A nanobody against a Brucella cytoplasmic protein

The target is a cytoplasmic protein from Brucella, possibly a single domain of it.

Target sequence: MNTPSTIEHHTAEVVGHLVDVNDLVEAISSLSACIAADPGISRASQNAAASIVALCQRIDIALVKLCELEETRQ

Starting nanobody (VHH), numbered sequentially along the chain: QVQLQESGGGLVQAGGSLRLSCAASGQIDDNYDRGWFRQAPGKEREFVALIFSADGYTYYADSVQGRFTISRDNAETTVYLQMNSLKPEDTAVYYCAASRRAFRLYRGEPDYWGQGTQVTVSS

Folding the sequences together gives this model.
Amino acid sequence: MNTPSTIEHHTAEVVGHLVDVNDLVEAISSLSACIAADPGISRASQNAAASIVALCQRIDIALVKLCELEETRQ
Amino acid sequence: QVQLQESGGGLVQAGGSLRLSCAASGQIDDNYDRGWFRQAPGKEREFVALIFSADGYTYYADSVQGRFTISRDNAETTVYLQMNSLKPEDTAVYYCAASRRAFRLYRGEPDYWGQGTQVTVSS
Repeated sequence: MNTPSTIEHHTAEVVGHLVDVNDLVEAISSLSACIAADPGISRASQNAAASIVALCQRIDIALVKLCELEETRQ
Repeated sequence: QVQLQESGGGLVQAGGSLRLSCAASGQIDDNYDRGWFRQAPGKEREFVALIFSADGYTYYADSVQGRFTISRDNAETTVYLQMNSLKPEDTAVYYCAASRRAFRLYRGEPDYWGQGTQVTVSS
């Protein structure tokens, strides 16, 4: 049904979306790290922001796995 | 500012083993994801292996799966690549790499590269 060039175009488009998601996760992580380091807010708020940074690291693992699966499709 | 230095390369016969090391110095911590790439003459640099800082999860290129093992000594910030059952097609310059984001590392866009170490596998 699909030709090889159609599959390659689909793969490139999906990987492009994964790159876009990665850019958003980088922005979230950077903003959250700034909040976690702010001495002007409660420690509970600082800890919550640090937890968001840790979650972004976990999302990074998922992004790599999705990218690998898409790039190895047959 | 991070400096990466590979060592352990050399000449080995097919079927043999080598262990590469990548020592890191400078402003590096255990939150950096680490990886190995290789470049054979006339070819593009290709991904070999990666290890995540968060949980130690590993990924390997299909061509080396089951033969190579990436590992890490967090106390010394050193990463290793154990290469077993070597084949002539494994001949390449091997580069270690580091990034705070594993996605960038996997994509071949790390924050830092090493200088490379030559591995030559004779038939």

All structures and effects described here were computed, and none rests on a binding measurement.

The first variant, L50Y + F52I, changed CDR2 of the starting design, the initial baseline. Leu50 had no stable contact, while Phe52 lay against target Ile61 and Val64. The pair was predicted to be harmless and was not kept. Tyr50 reached target Val64 and hydrogen-bonded to Glu68, while Ile52 retained only Ile61. The nanobody shifted and its Tyr59 lost packing with target Val64 and Lys65, so gains and losses may have cancelled.

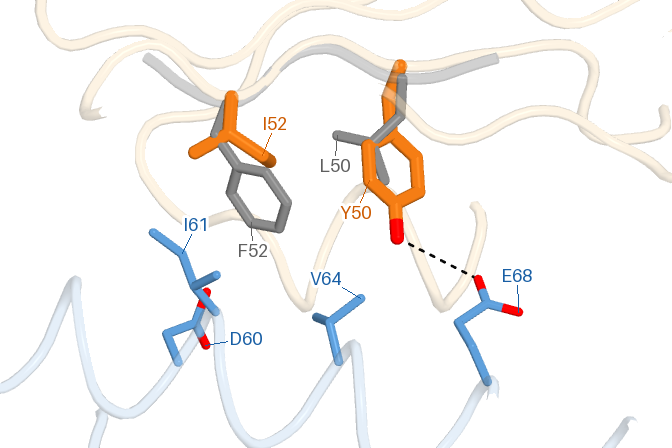
L50Y + F52I near target Asp60, Ile61, Val64 and Glu68, with old side chains in gray, new ones in orange and target residues in blue. In every panel, a dashed line is a polar contact in that particular model; a bond that most other predictions lack is treated as absent in the text.

F103I replaced a CDR3 ring nestled among target Leu18, Val19, Asn22, Leu63, Val64 and Cys67. The mutation was predicted to weaken binding greatly. No reliable bound arrangement emerged. Isoleucine is also hydrophobic, but its shorter, branched side chain probably could not fill the space occupied by a flat ring.

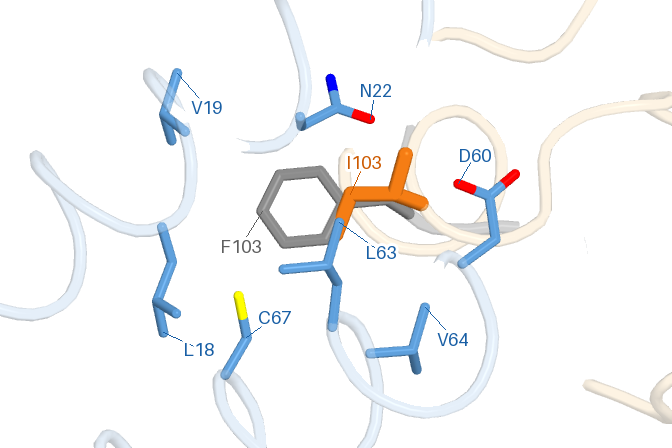
F103I with target Leu18, Val19, Asn22, Asp60, Leu63, Val64 and Cys67.

Y59D + F103Y altered the same ring together with CDR2 Tyr59, which rested on target Val64, Lys65 and Glu68 and hydrogen-bonded to the Lys65 backbone. This variant ranked far lower, and the complex could not be modelled with confidence. Asp59 may have been repelled by target Glu68, or the Tyr103 hydroxyl may have suited its largely nonpolar surroundings poorly. The two effects could not be separated.

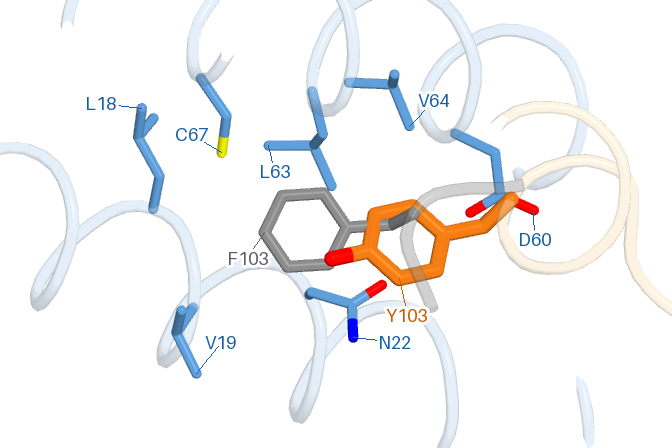
F103Y amid target Leu18, Val19, Asn22, Asp60, Leu63, Val64 and Cys67.

F52R put a long, charged side chain in place of the ring touching target Ile61 and Val64. The ranking hardly moved, and the baseline stayed. Arg52 lay along target Gln57 and Ile61 and hydrogen-bonded to the Gln57 backbone, while binder Arg104 gained a salt bridge to target Asp23. These additions may have offset the loss of Val64.

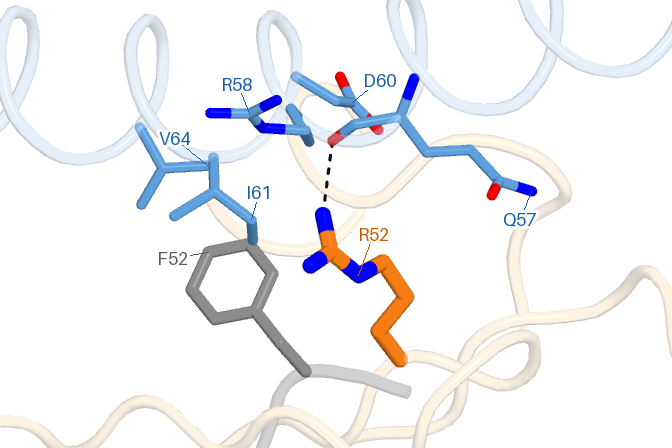
F52R beside target Gln57, Arg58, Asp60, Ile61 and Val64.

Y59Q exchanged the tyrosine spanning target Val64, Lys65 and Glu68 for a flexible amide. It was predicted to be tolerated, with no gain, and was set aside. Gln59 touched and hydrogen-bonded to target Glu68, suggesting that a neutral polar group could stand in for the ring.

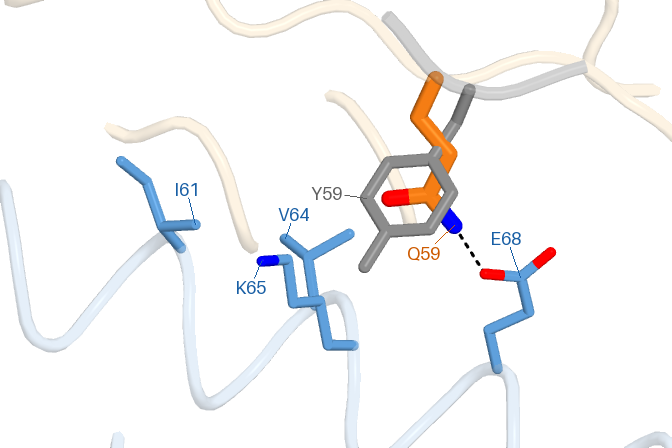
Y59Q with target Ile61, Val64, Lys65 and Glu68.

D55W enlarged a CDR2 residue that only grazed target Ile61. Predicted binding was essentially unchanged. Trp55 merely brushed target Ala54 and Arg58, so the position was probably too peripheral for the added bulk to matter.

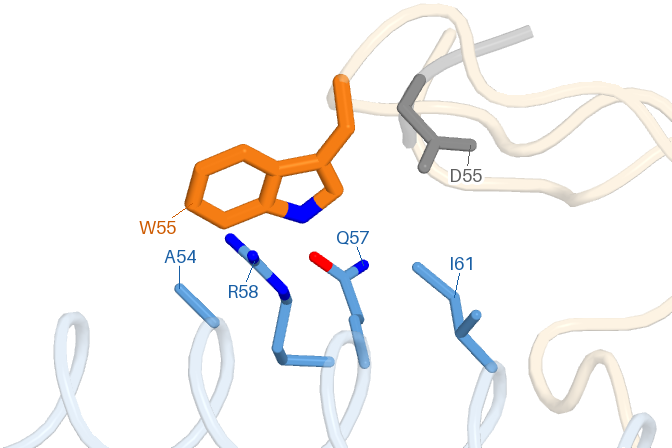
D55W near target Ala54, Gln57, Arg58 and Ile61.

Y106G + R107K changed neighboring CDR3 residues. Tyr106 covered target Val64, Cys67 and Glu68 and hydrogen-bonded to Glu71, with which Arg107 formed a salt bridge. The combination was computed to be highly unfavorable and gave no dependable model of the complex. Glycine removed the ring and may have loosened the loop, while lysine kept the charge but changed its reach and geometry. Either could have contributed.

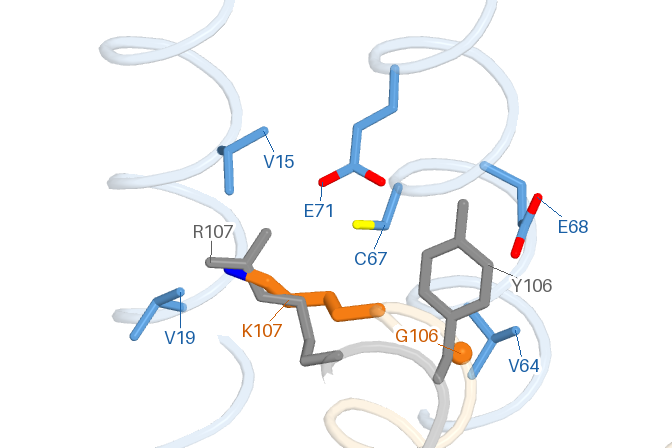
Y106G + R107K with target Val15, Val19, Val64, Cys67, Glu68 and Glu71.

R107G, made alone, removed the side chain paired with target Glu71. It ranked lower than the baseline, and the nanobody's placement became uncertain. Loss of the salt bridge was a plausible cause, as was extra flexibility in the loop.

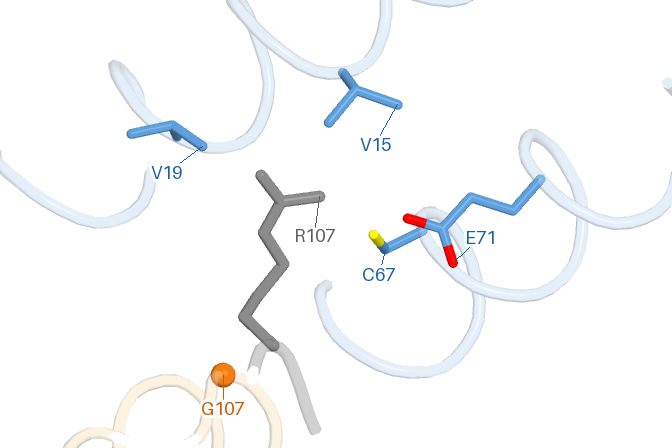
R107G near target Val15, Val19, Cys67 and Glu71.

F52N placed a small polar residue where the ring met target Ile61 and Val64. The mutation was predicted to be harmless but brought no benefit. Asn52 held on to Ile61 alone, and binder Asp33 was no longer close to target Asp60. The ring's contact with Val64 appeared dispensable.

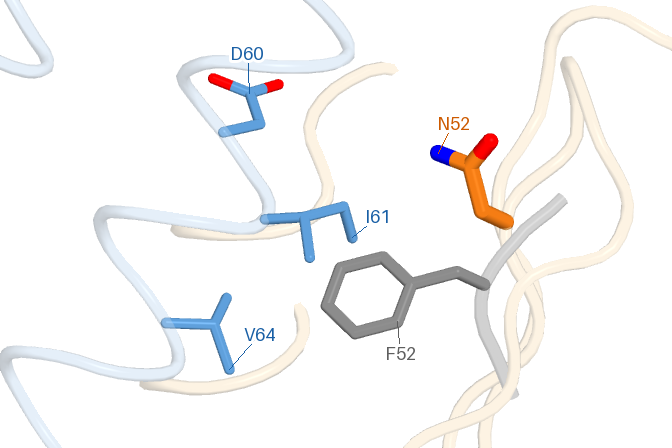
F52N beside target Asp60, Ile61 and Val64.

R107N substituted a short, neutral amide for the arginine that bridged to target Glu71. This was predicted to be damaging, and no trustworthy bound structure was obtained. Because asparagine is less flexible than glycine, the two results together pointed to a need for arginine's charge or length.

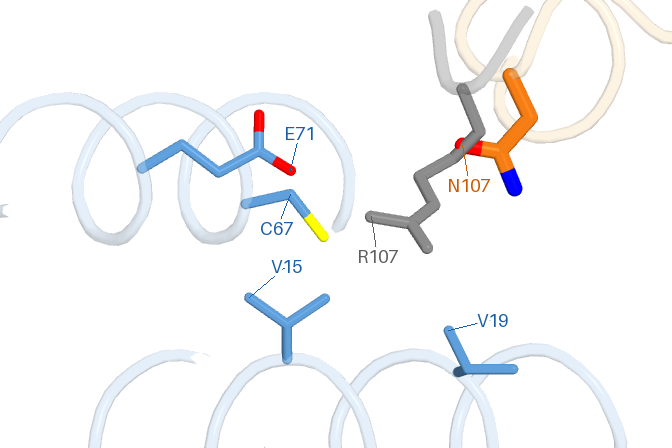
R107N with target Val15, Val19, Cys67 and Glu71.

F52I was then made alone, trimming the side chain that contacted target Ile61 and Val64. It ranked level with the baseline, which remained the starting design. Ile52 touched only Ile61, and the nanobody repositioned. Binder Asp55 formed a salt bridge with target Lys65, and binder Tyr57 and Tyr59 hydrogen-bonded to target Glu68 and Glu71, respectively. Tyr59 also lost packing, so CDR2 seemed able to trade contacts with little net effect.

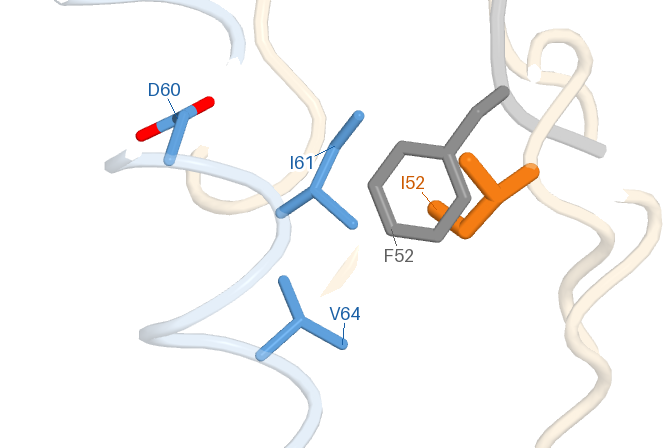
F52I alone, near target Asp60, Ile61 and Val64.

R101F replaced a CDR3 arginine that hydrogen-bonded to target Asn22, leaned on Glu26 and formed salt bridges with Glu26 and Asp60. The mutation was predicted to strengthen binding, and this variant became the baseline. Phe101 lay across target Glu26, Ser29 and Asp60. Salt bridges must repay the cost of stripping water from charged groups, so covering this surface with a nonpolar side chain may have been the better exchange.

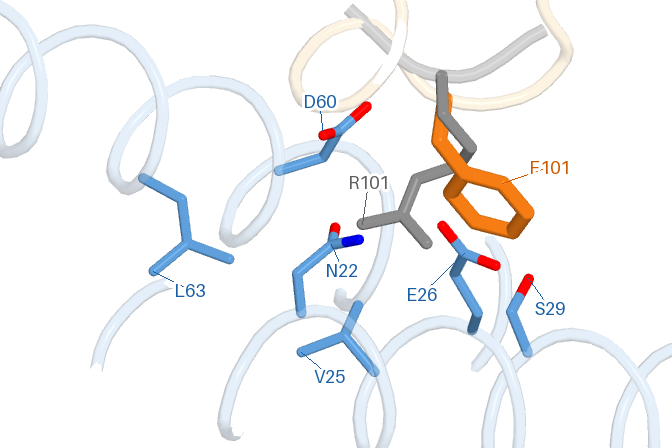
R101F with target Asn22, Val25, Glu26, Ser29, Asp60 and Leu63.

D33S, added to the R101F baseline, removed a CDR1 negative charge lying close to target Asp60. It was computed to be favorable and was carried forward. Ser33 made no lasting target contact, so the likely benefit was relief of charge repulsion. Earlier Phe52 variants had separated these aspartates without a net gain, but they had altered other contacts too.

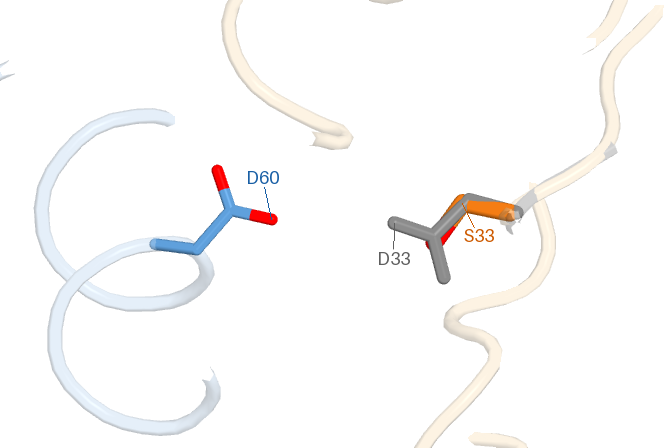
D33S near target Asp60.

Y106L was tried on R101F + D33S, replacing the tyrosine that sat on target Val64, Cys67 and Glu68 and hydrogen-bonded to Glu71. The change was predicted to be harmful and was dropped. Leu106 kept Val64 and Cys67 but reached neither glutamate, and binder Ala54 lost contact with target Gln57. Tyrosine's length and hydroxyl probably mattered in addition to its hydrophobicity.

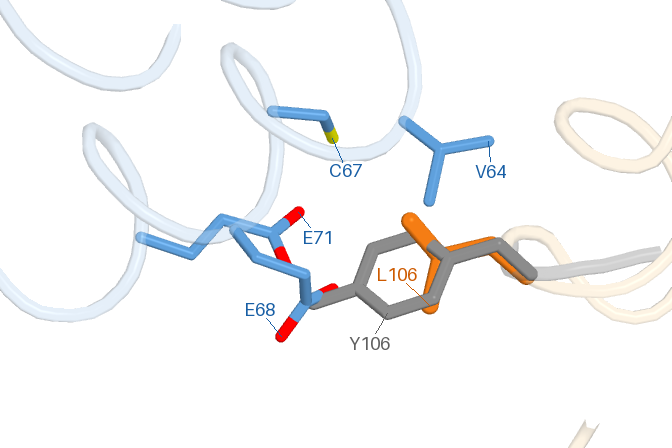
Y106L with target Val64, Cys67, Glu68 and Glu71.

F101L swapped the ring lying over target Glu26, Ser29 and Asp60 for an aliphatic side chain. The variant ranked about the same, so Phe101 stayed. Leu101 contacted target Val25, Glu26 and Asp60, which suggested that the earlier gain depended on nonpolar bulk or removal of the arginine, with no special need for an aromatic ring.

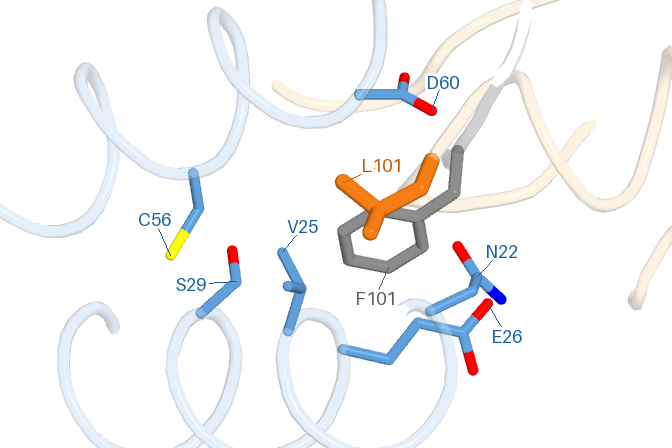
F101L among target Asn22, Val25, Glu26, Ser29, Cys56 and Asp60.

D55E + Y59Q modified CDR2 of the same baseline. Asp55 lightly touched target Ile61, while Tyr59 now rested on target Val64 and Glu68 and hydrogen-bonded to the latter. Together the mutations ranked higher and were kept. Glu55 had no persistent contact, Gln59 only skimmed target Val64, Lys65 and Glu68, and binder Asn31 gained a hydrogen bond to target Gln57. These contacts did not clearly explain the gain. Y59Q had been neutral on the starting design and D55E was never tried alone, so neither could be credited individually.

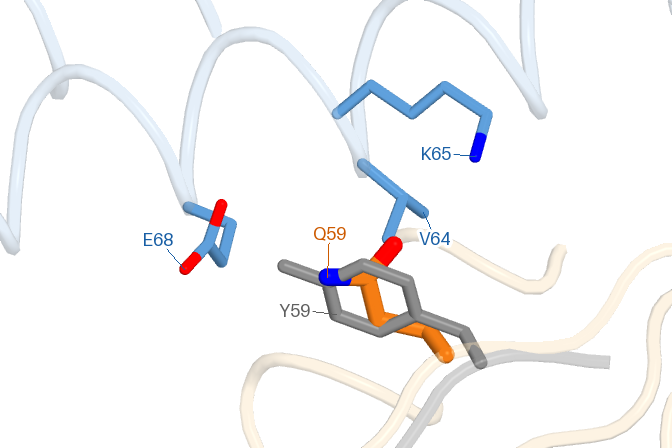
Y59Q beside target Val64, Lys65 and Glu68.

The best design overall was D33S + D55E + Y59Q + R101F. It ranked far higher than the starting nanobody, and its interface was predicted with confidence.

Final sequence: QVQLQESGGGLVQAGGSLRLSCAASGQIDDNYSRGWFRQAPGKEREFVALIFSAEGYTQYADSVQGRFTISRDNAETTVYLQMNSLKPEDTAVYYCAASRFAFRLYRGEPDYWGQGTQVTVSS

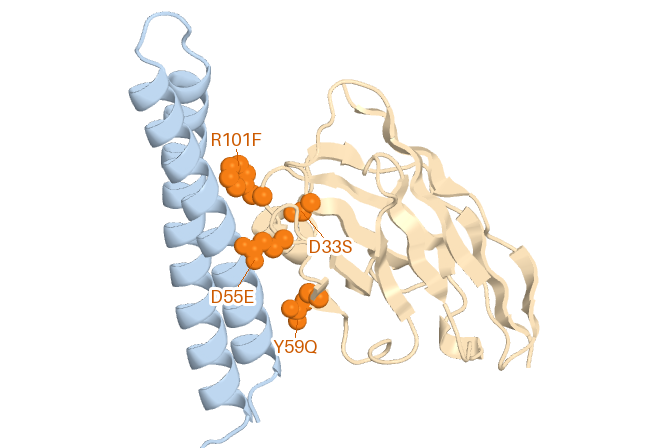
The whole final complex, with the target in pale blue, the nanobody in pale orange and side chains that differ from the start as orange spheres.

Overall, the predictions favored a binder that gripped this helical, acidic face mainly through CDR3. They favored phenylalanine at binder position 103, in the patch around target Leu18, Val19, Leu63, Val64 and Cys67, and tyrosine at 106, reaching from that patch to target Glu71. Arginine was preferred at 107, although in the final model it lay against target Val19 without its original salt bridge, so length may have mattered as well as charge. Position 101 did better with phenylalanine or leucine over target Glu26 than with arginine. Binder Arg104 paired with target Glu26, and the backbone of binder residues 102 and 103 hydrogen-bonded to target Asp60, though the value of these contacts was not tested directly.

Outside CDR3, the predictions favored a small neutral residue at binder position 33 and allowed varied side chains at 52, near target Ile61. Glu55 and Gln59 were favored as a pair. The changes to avoid were shrinking Phe103, Tyr106 or Arg107 and placing an acidic side chain near target Asp60. A similar pairing of like charges, binder framework Asp62 near target Glu68, was present in the final model and remained untested.